# Designing a minibinder for a ribosomal RNA methylase domain protein

The target was the ribosomal RNA adenine methylase transferase N-terminal domain-containing protein from Candidatus Acetothermia bacterium.

Target sequence: MELLRRVPRTVFHPPPEVDSALIRLRRLPRPRISSPPEAFEAVLRVLFGARRKTIRRALMALVPREEVDALLRELGLDPQLRGEVLDIPQLDRLARALRAREVV

Starting minibinder: MPRRRRVVLEVDAANGYRAEITVEDDDTITILLHDIRSAERAEVLMKLAEELFQAEDDEPAERVARRIARLIARIR

Folding the sequences together gives this model.
């Protein structure tokens, strides 16, 4: 990923509530995740569709809380984290585990 | 310089982002985000979109761009 340009909000008066960015995405011949792309996308959709929810609360859209708690314990993930703080390997493992349970 | 754009997608996200997605070639997508509410969250979203694009290496870039557009539309 390349950030090509950012326009800071502080340049304007009155300052806008928002910024703009131009980003280039390139795919390389070597994949960085091992989960099926559909499962990875589903995890992203669930975690990032619930901005203010913990990962426990967000994943309850897919499975009951007891299964969420067991899954997060197995993966060593703190249930109180928000999805945006998970790194790519953590999201990949979560996607694989959910695919193995046939929920994504 | 870019040769020719093949596909442009326009997306209004639930969190107020607006995006224009251009397929530059089969391995390159350009995303212009407007109305960014959180620069940090936008950066995370774009890194994750790149991983999705990378993982779907057997699909035409246009098809993956449409999937990314749908992901952006649902992000809060």
């Amino acid at each position: 990923m390349e950030l090509l340009r950012r326009v800071p909000r502080t340049v304007f008066h009155p300052p806008p509530e928002v910024d703009s960015a131009l980003i280039r995405l390139r795919r390389l011949p070597r994949p960085r995740i091992s989960s099926p792309p559909e499962a990875f996308e589903a995890v992203l959709r669930v975690l990032f569709g619930a901005r203010r929810k913990t990962i426990r609360r967000a994943l309850m859209a897919l499975v009951p809380r007891e299964e969420v708690d067991a899954l997060l314990r197995e993966l060593g993930l703190d249930p109180q984290l928000r999805g945006e703080v998970l790194d790519i390997p953590q999201l990949d493992r979560l996607a694989r585990a959910l695919r193995a349970r046939e929920v994504v | 310089m870019p040769r020719r754009r093949r596909v442009v997608l326009e997306v209004d996200a639930a969190n107020g982002y607006r995006a224009e997605i251009t397929v530059e070639d089969d391995d390159t997508i350009t995303i212009l985000l407007h109305d960014i509410r959180s620069a940090e969250r936008a950066e995370v979203l774009m890194k994750l979109a790149e991983e999705l694009f990378q993982a779907e290496d057997d699909e035409p870039a246009e098809r993956v761009a449409r999937r990314i557009a749908r992901l952006i539309a649902r992000i809060r």

Every binding outcome here came from a computed assessment of a predicted structure, and neither was measured.

## The loops flanking the binder's strand and helices

With Q54W+R76W, the binder was predicted to bind less strongly than the starting design, which remained the parent. Its loop residue Gln54 had hydrogen-bonded to the backbone of target Leu28 and Arg30, while its terminal Arg76 had made a backbone hydrogen bond with target Phe48. Bulky tryptophans may have fitted poorly, but this design could not be placed reliably on the target.

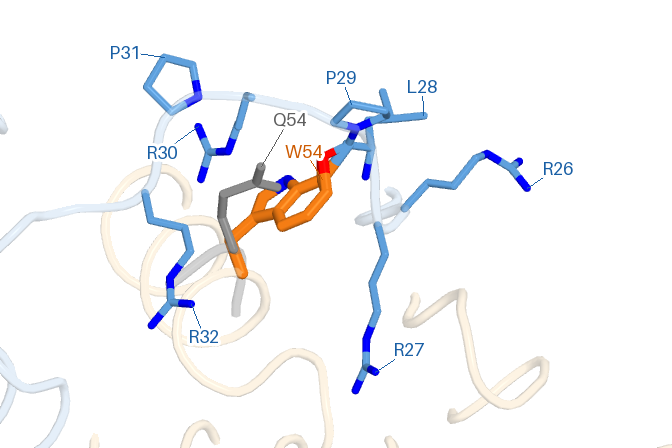
Q54W beside target residues Arg26 to Arg32, with the old side chain in gray, the new one in orange and the target's residues in blue. Dashes in these pictures mark polar contacts in a single prediction; the description keeps to bonds found in a majority of the models.

A39I+E56Q was neutral for predicted binding and was not kept. In the binder's first helix, Ile39 rested against target Arg6, which alanine had only grazed. In the following loop, Gln56 removed a negative charge near target Glu41 and hydrogen-bonded to the backbone of target Pro37. Relieving that repulsion was apparently not enough in this combination.

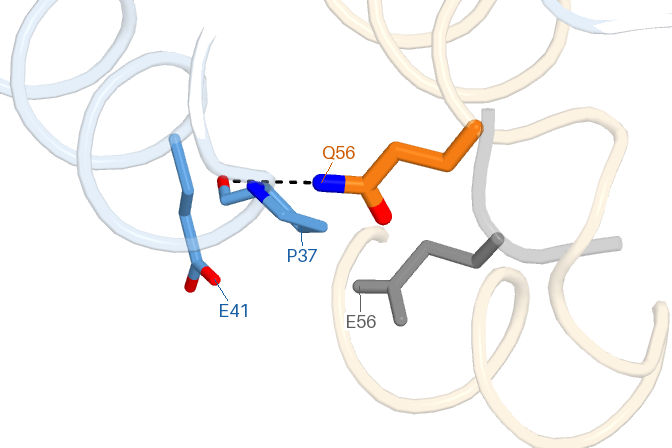
E56Q beside target Pro37 and Glu41.

Compared with the parent, D26E+I29M+E56L showed a large gain in predicted affinity and became the new parent. Binder Glu26 preserved a salt bridge to target Arg27. On the binder's third strand, Met29 kept its backbone pairing with target Leu25 and added packing against it. Binder Leu56 shed the charge near target Glu41 and touched target Ile33 as well as Pro37. Better hydrophobic contact plausibly helped, though no single mutation could be credited.

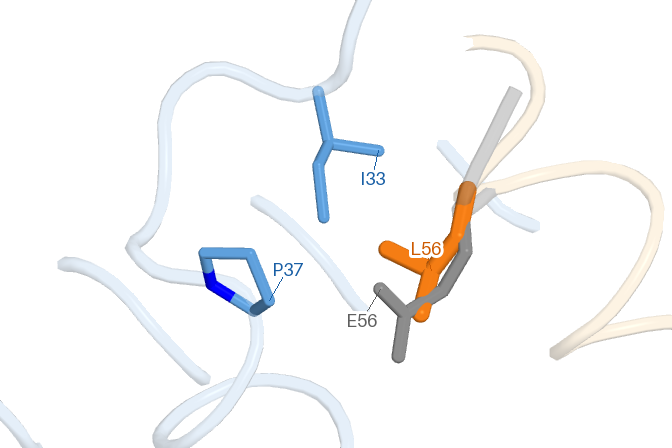
E56L with target Ile33 and Pro37, the old binder overlaid on the new pose.

The computed verdict on R37H+E40D+F53E was much weaker binding, so the parent stayed. Binder Arg37 had lacked a stable contact, and Glu40 had only brushed target Arg52, but the binder's loop residue Phe53 had lain against target Leu25 and Arg27. Trading that ring for a carboxylate seemed the likeliest cost, although no dependable pose emerged to check this.

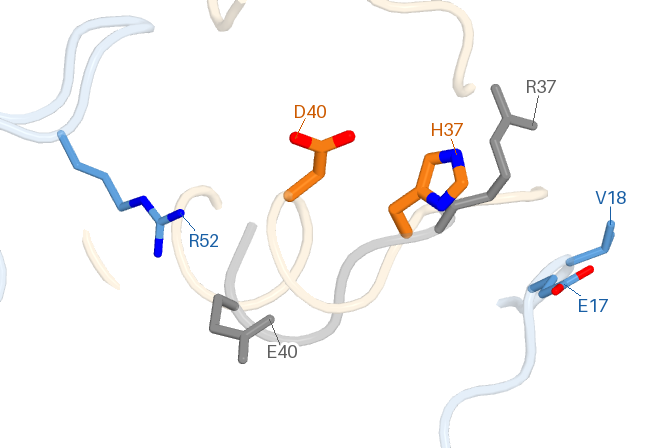
R37H+E40D overlaid on the parent's pose, near target Glu17, Val18 and Arg52.

The takeaway for A39S+F53S+I75A was that predicted binding deteriorated sharply, and the design was dropped. Binder Ala39 had no regular partner, but serine removed the Phe53 ring, and alanine shortened Ile75, which had covered target Phe48 and Gly49 from the binder's tail. The new placement was uncertain, so lost hydrophobic surface was only a plausible explanation.

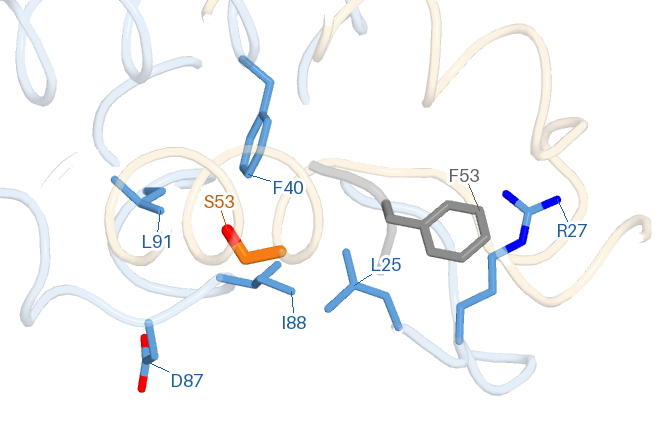
F53S overlaid on the parent's pose, among target Leu25, Arg27, Phe40 and Ile88.

According to the model, D27N+Q54R likely diminished binding a great deal, leaving the parent in place. Binder Asn27 kept its backbone pairing with target Arg27 but exchanged a salt bridge for a hydrogen bond. Binder Arg54 lost glutamine's hydrogen bond to target Leu28 and its packing with target Arg30 and Ile88. It also brought positive charge close to that Arg30, probably a poor match for an arginine-rich loop.

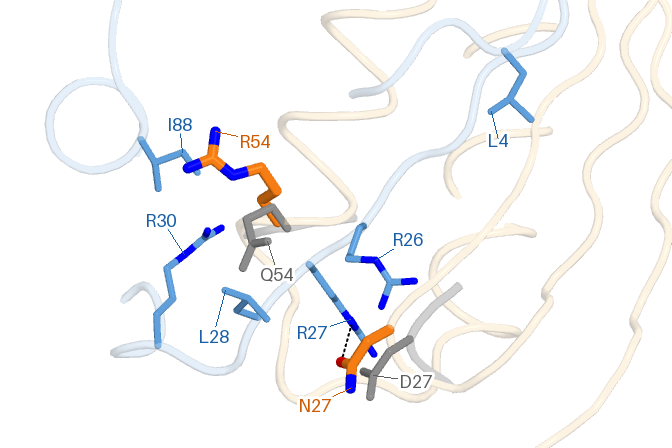
D27N+Q54R around target Arg27, Leu28, Arg30 and Ile88.

## The first helix and the paired strands

Once mutated by A49L+E50I+L52F+R76K, the binder was expected to bind far less strongly, and it was set aside. In its first helix, Leu49 still only skimmed target Leu25, Ile50 touched that leucine as glutamate had, and Phe52 added target Glu41 to its neighbors Phe40 and Leu44. Binder Lys76 made only glancing contacts. The pose shifted, and binder Leu33 and Met46 lost their packing with target Ala21, suggesting that the altered helix disturbed the fit nearby.

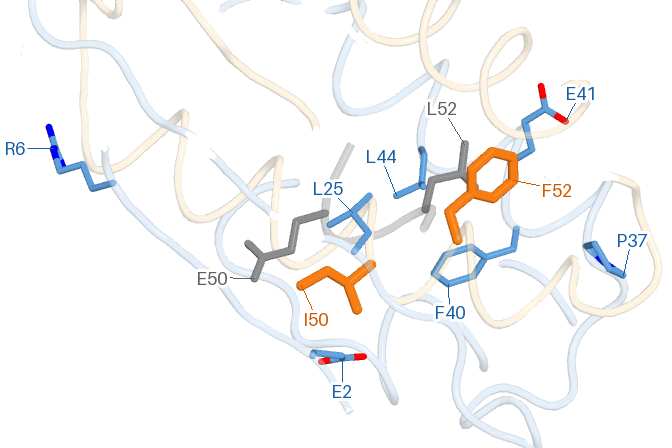
E50I+L52F with target Leu25, Phe40, Glu41 and Leu44.

E40R+E50R+F53Y was strongly unfavorable for predicted binding and was not carried forward. Binder Arg40, replacing a scarcely engaged glutamate, formed a salt bridge with target Glu84 but sat near target Arg82. Binder Arg50 kept contact with target Leu25 while approaching target Arg5. Binder Tyr53 retained phenylalanine's partners and added target Arg26. Repulsion from the new arginines may have outweighed the added contacts.

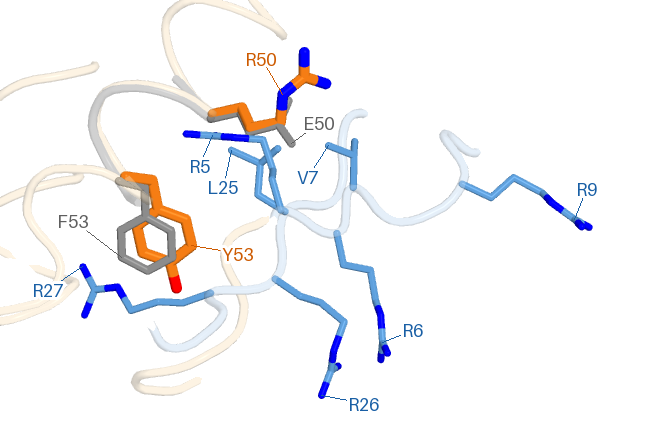
E50R+F53Y near target Arg5, Leu25, Arg26 and Arg27.

Relative to the parent, L33E+D58R+P60Q showed a large loss of predicted affinity and was discarded. Binder Leu33 had paired with and packed against target Ala21, binder Asp58 had formed a salt bridge with target Arg32, and binder Pro60 had hardly reached the target. No trustworthy pose was found. A charge at a packed strand position and a charge reversal beside an arginine were both reasonable suspects.

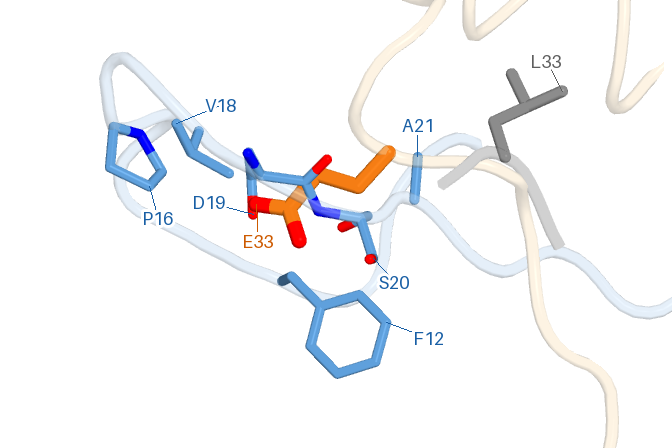
L33E overlaid on the parent's pose, near target Phe12, Val18, Asp19 and Ala21.

For E26K+I75K, the modelled verdict was greatly worsened binding, and the parent stood. Binder Lys26 retained the backbone hydrogen bond to target Arg27 but could not replace glutamate's salt bridge. Binder Lys75 let go of target Phe48 and Gly49. Lysine seemed ill suited to both places, one facing a positive charge and the other an aromatic ring.

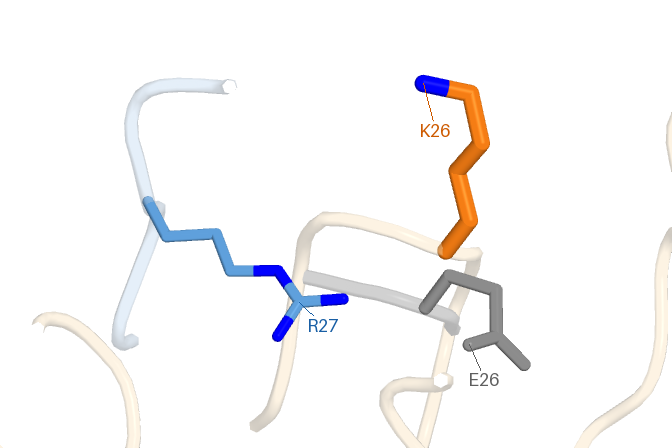
E26K beside target Arg27.

The upshot of L52H+A61E was a steep fall in predicted binding, so neither mutation was kept. Binder Leu52 had nestled against target Phe40 and Leu44, whereas Ala61, in the binder's second helix, had only grazed target Arg27. Polar histidine probably suited the hydrophobic patch less well, but the complex was too uncertain to show new contacts.

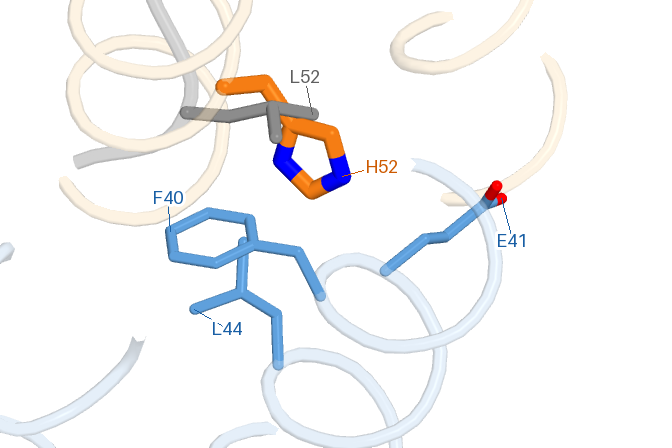
L52H with target Phe40, Glu41 and Leu44.

Going by the model, I36L+E51L+F53Y likely had little effect on binding, and the parent was retained. On the binder's strand, Leu36 added packing along target Val18 to Ser20. On its helix, Leu51 reached beyond target Leu44 to Phe48, Ile88 and Leu91, while binder Tyr53 again added target Arg26. Binder Glu26 and Asp27 each lost some of their hold on target Arg27, perhaps offsetting the extra packing.

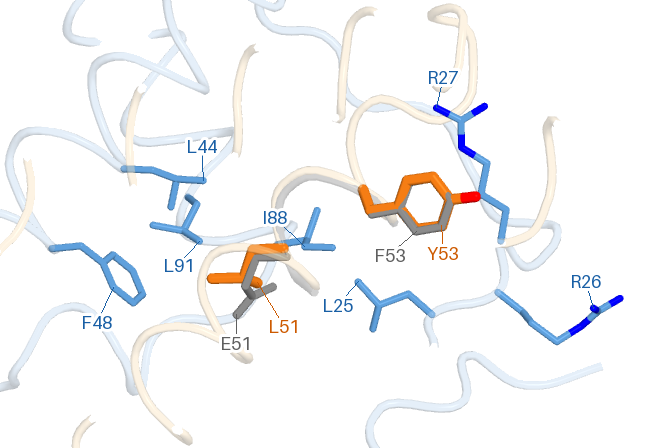
E51L+F53Y among target Leu25, Arg26, Arg27, Leu44, Phe48, Ile88 and Leu91.

## The target's arginine-rich loop and neighboring helix

Carrying D27N+L48A+D57E+D58G, the binder was predicted to bind more strongly and became the parent. Its Glu57 lay against target Arg27 and Pro29, replacing aspartate's hydrogen bond to the backbone of target Arg30, and its smaller Ala48 still touched target Phe48. Binder Asn27 and Gly58 gave up salt bridges to target Arg27 and Arg32, respectively. These contacts did not clearly explain the gain. Still, the presence of D27N here pointed toward Q54R as the problem in the earlier pair.

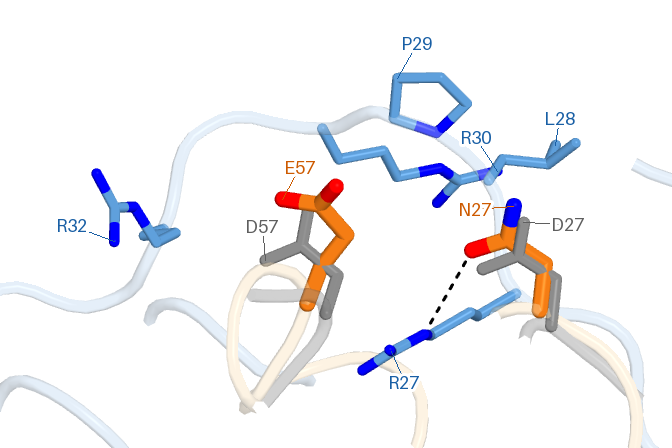
D27N+D57E beside target Arg27, Pro29, Arg30 and Arg32.

M1P+E59F was favorable for predicted binding, and both mutations were carried forward. Binder position 1 had no lasting contact before or after. The binder's loop residue Phe59 kept the backbone hydrogen bond to target Arg27 and added packing against target Arg32 and Pro37. Aromatic rings sit well against arginine and proline, making E59F the likelier contributor, though it was never tested alone.

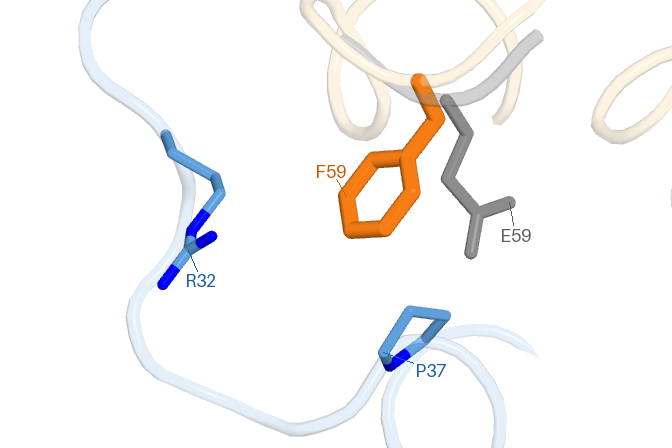
E59F with target Arg32 and Pro37.

Against this parent, T28L+F59M+R67Q+R76L showed a large drop in computed affinity and was rejected. In the binder's second helix, Arg67 had formed salt bridges with target Glu38 and Glu41, whereas Gln67 merely rested on target Glu41 and Leu44. Binder Met59 exchanged target Arg32 for Glu41, binder Leu28 kept threonine's partners, and binder Leu76 lost a faint contact. The missing salt bridges offered the most direct explanation, without excluding the other changes.

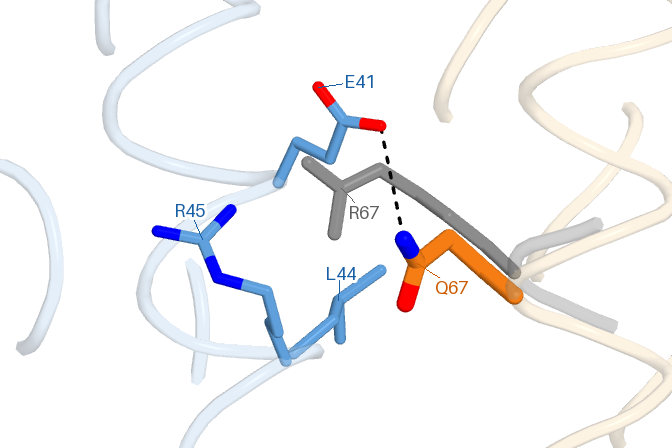
R67Q near target Glu41, Leu44 and Arg45, the old binder overlaid on the new pose.

The predicted verdict on S38D+L56R was improved binding, making this design the parent. Binder Arg56 gave up leucine's contact with target Ile33 and a backbone hydrogen bond to target Arg27, but stayed against target Pro37 and formed a salt bridge with target Glu38. Binder Asp38, replacing an unengaged serine, came near the like-charged target Glu84. Arginine plausibly suited the acidic end of the target helix, although the pose also shifted and binder Arg41 gained contacts with target Phe48 and Ala50.

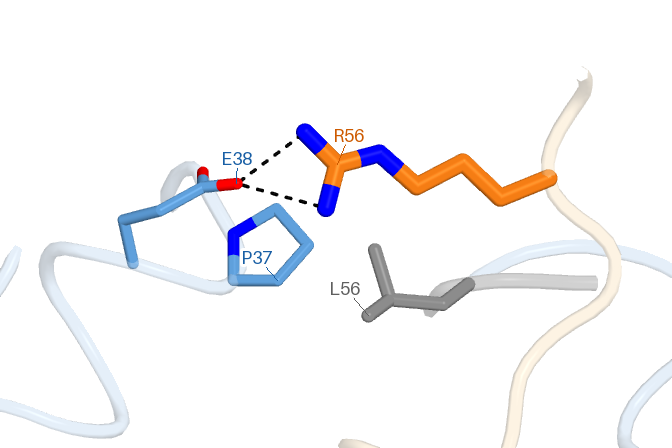
L56R with target Pro37 and Glu38, the old binder overlaid on the new pose.

The takeaway for E26D+L45I+E51Q+R76Q was much poorer predicted binding, so the parent was kept. The shorter binder Asp26 lost the salt bridge to target Arg27, although aspartate had made it in the starting design. In the binder's first helix, Ile45 lost touch with target Phe48, and Gln51 traded a salt bridge to target Arg32 and surrounding packing for contacts with target Leu86 and Leu91. Binder Gln76 lost the backbone hydrogen bond to target Phe48. These losses may have added up.

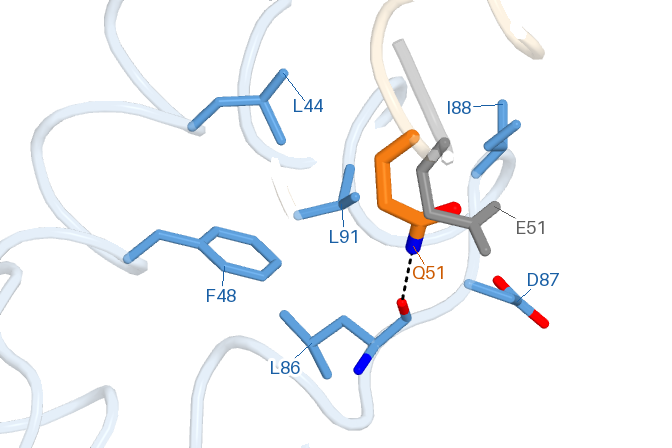
E51Q near target Leu86, Ile88 and Leu91, the old binder overlaid on the new pose.

## What the target wants from a binder

The best design was the one produced by S38D+L56R, with far stronger predicted binding than the start. Altogether it carried M1P+D26E+D27N+I29M+S38D+L48A+E56R+D57E+D58G+E59F.

Final sequence: PPRRRRVVLEVDAANGYRAEITVEDENTMTILLHDIRDAERAEVLMKAAEELFQAREGFPAERVARRIARLIARIR

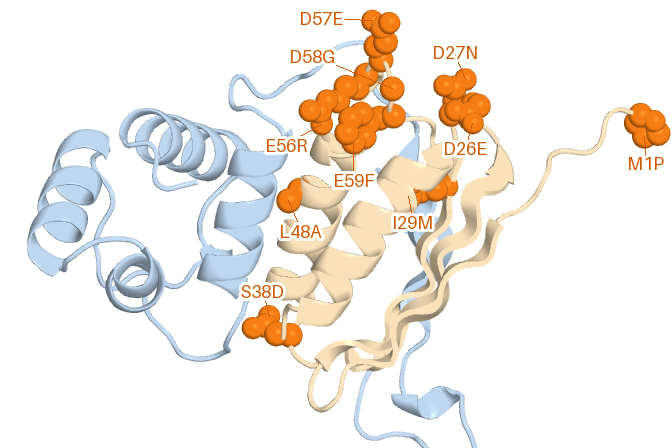
The final complex, with the target in pale blue, the binder in pale orange and side chains that differ from the start as orange spheres.

The predictions favored a binder whose strand, at positions 29 to 36, paired backbone to backbone with target Asp19 to Leu25, with nonpolar side chains such as Met29 and Leu33. They also favored hydrophobic cover nearby: binder Leu52 against target Phe40, an aromatic ring at binder position 53 against target Leu25 and Arg27, and binder Leu45 and Ile75 against target Phe48.

Around that core, the preferred side chains matched the local surface. Binder Glu26 met target Arg27, while binder Arg56 and Arg67 met target Glu38 and Glu41. The best predictions also retained glutamine at binder position 54 and placed phenylalanine at 59. Some salt bridges appeared dispensable, since those from binder positions 27 and 58 were lost in a design that improved.

The predictions argued against positive charge at binder positions 26, 50 and 54, near target arginines, against small or polar replacements at 33, 52, 53 and 75, and against neutralizing binder Arg67. Because every design combined mutations, each of these preferences remained an inference.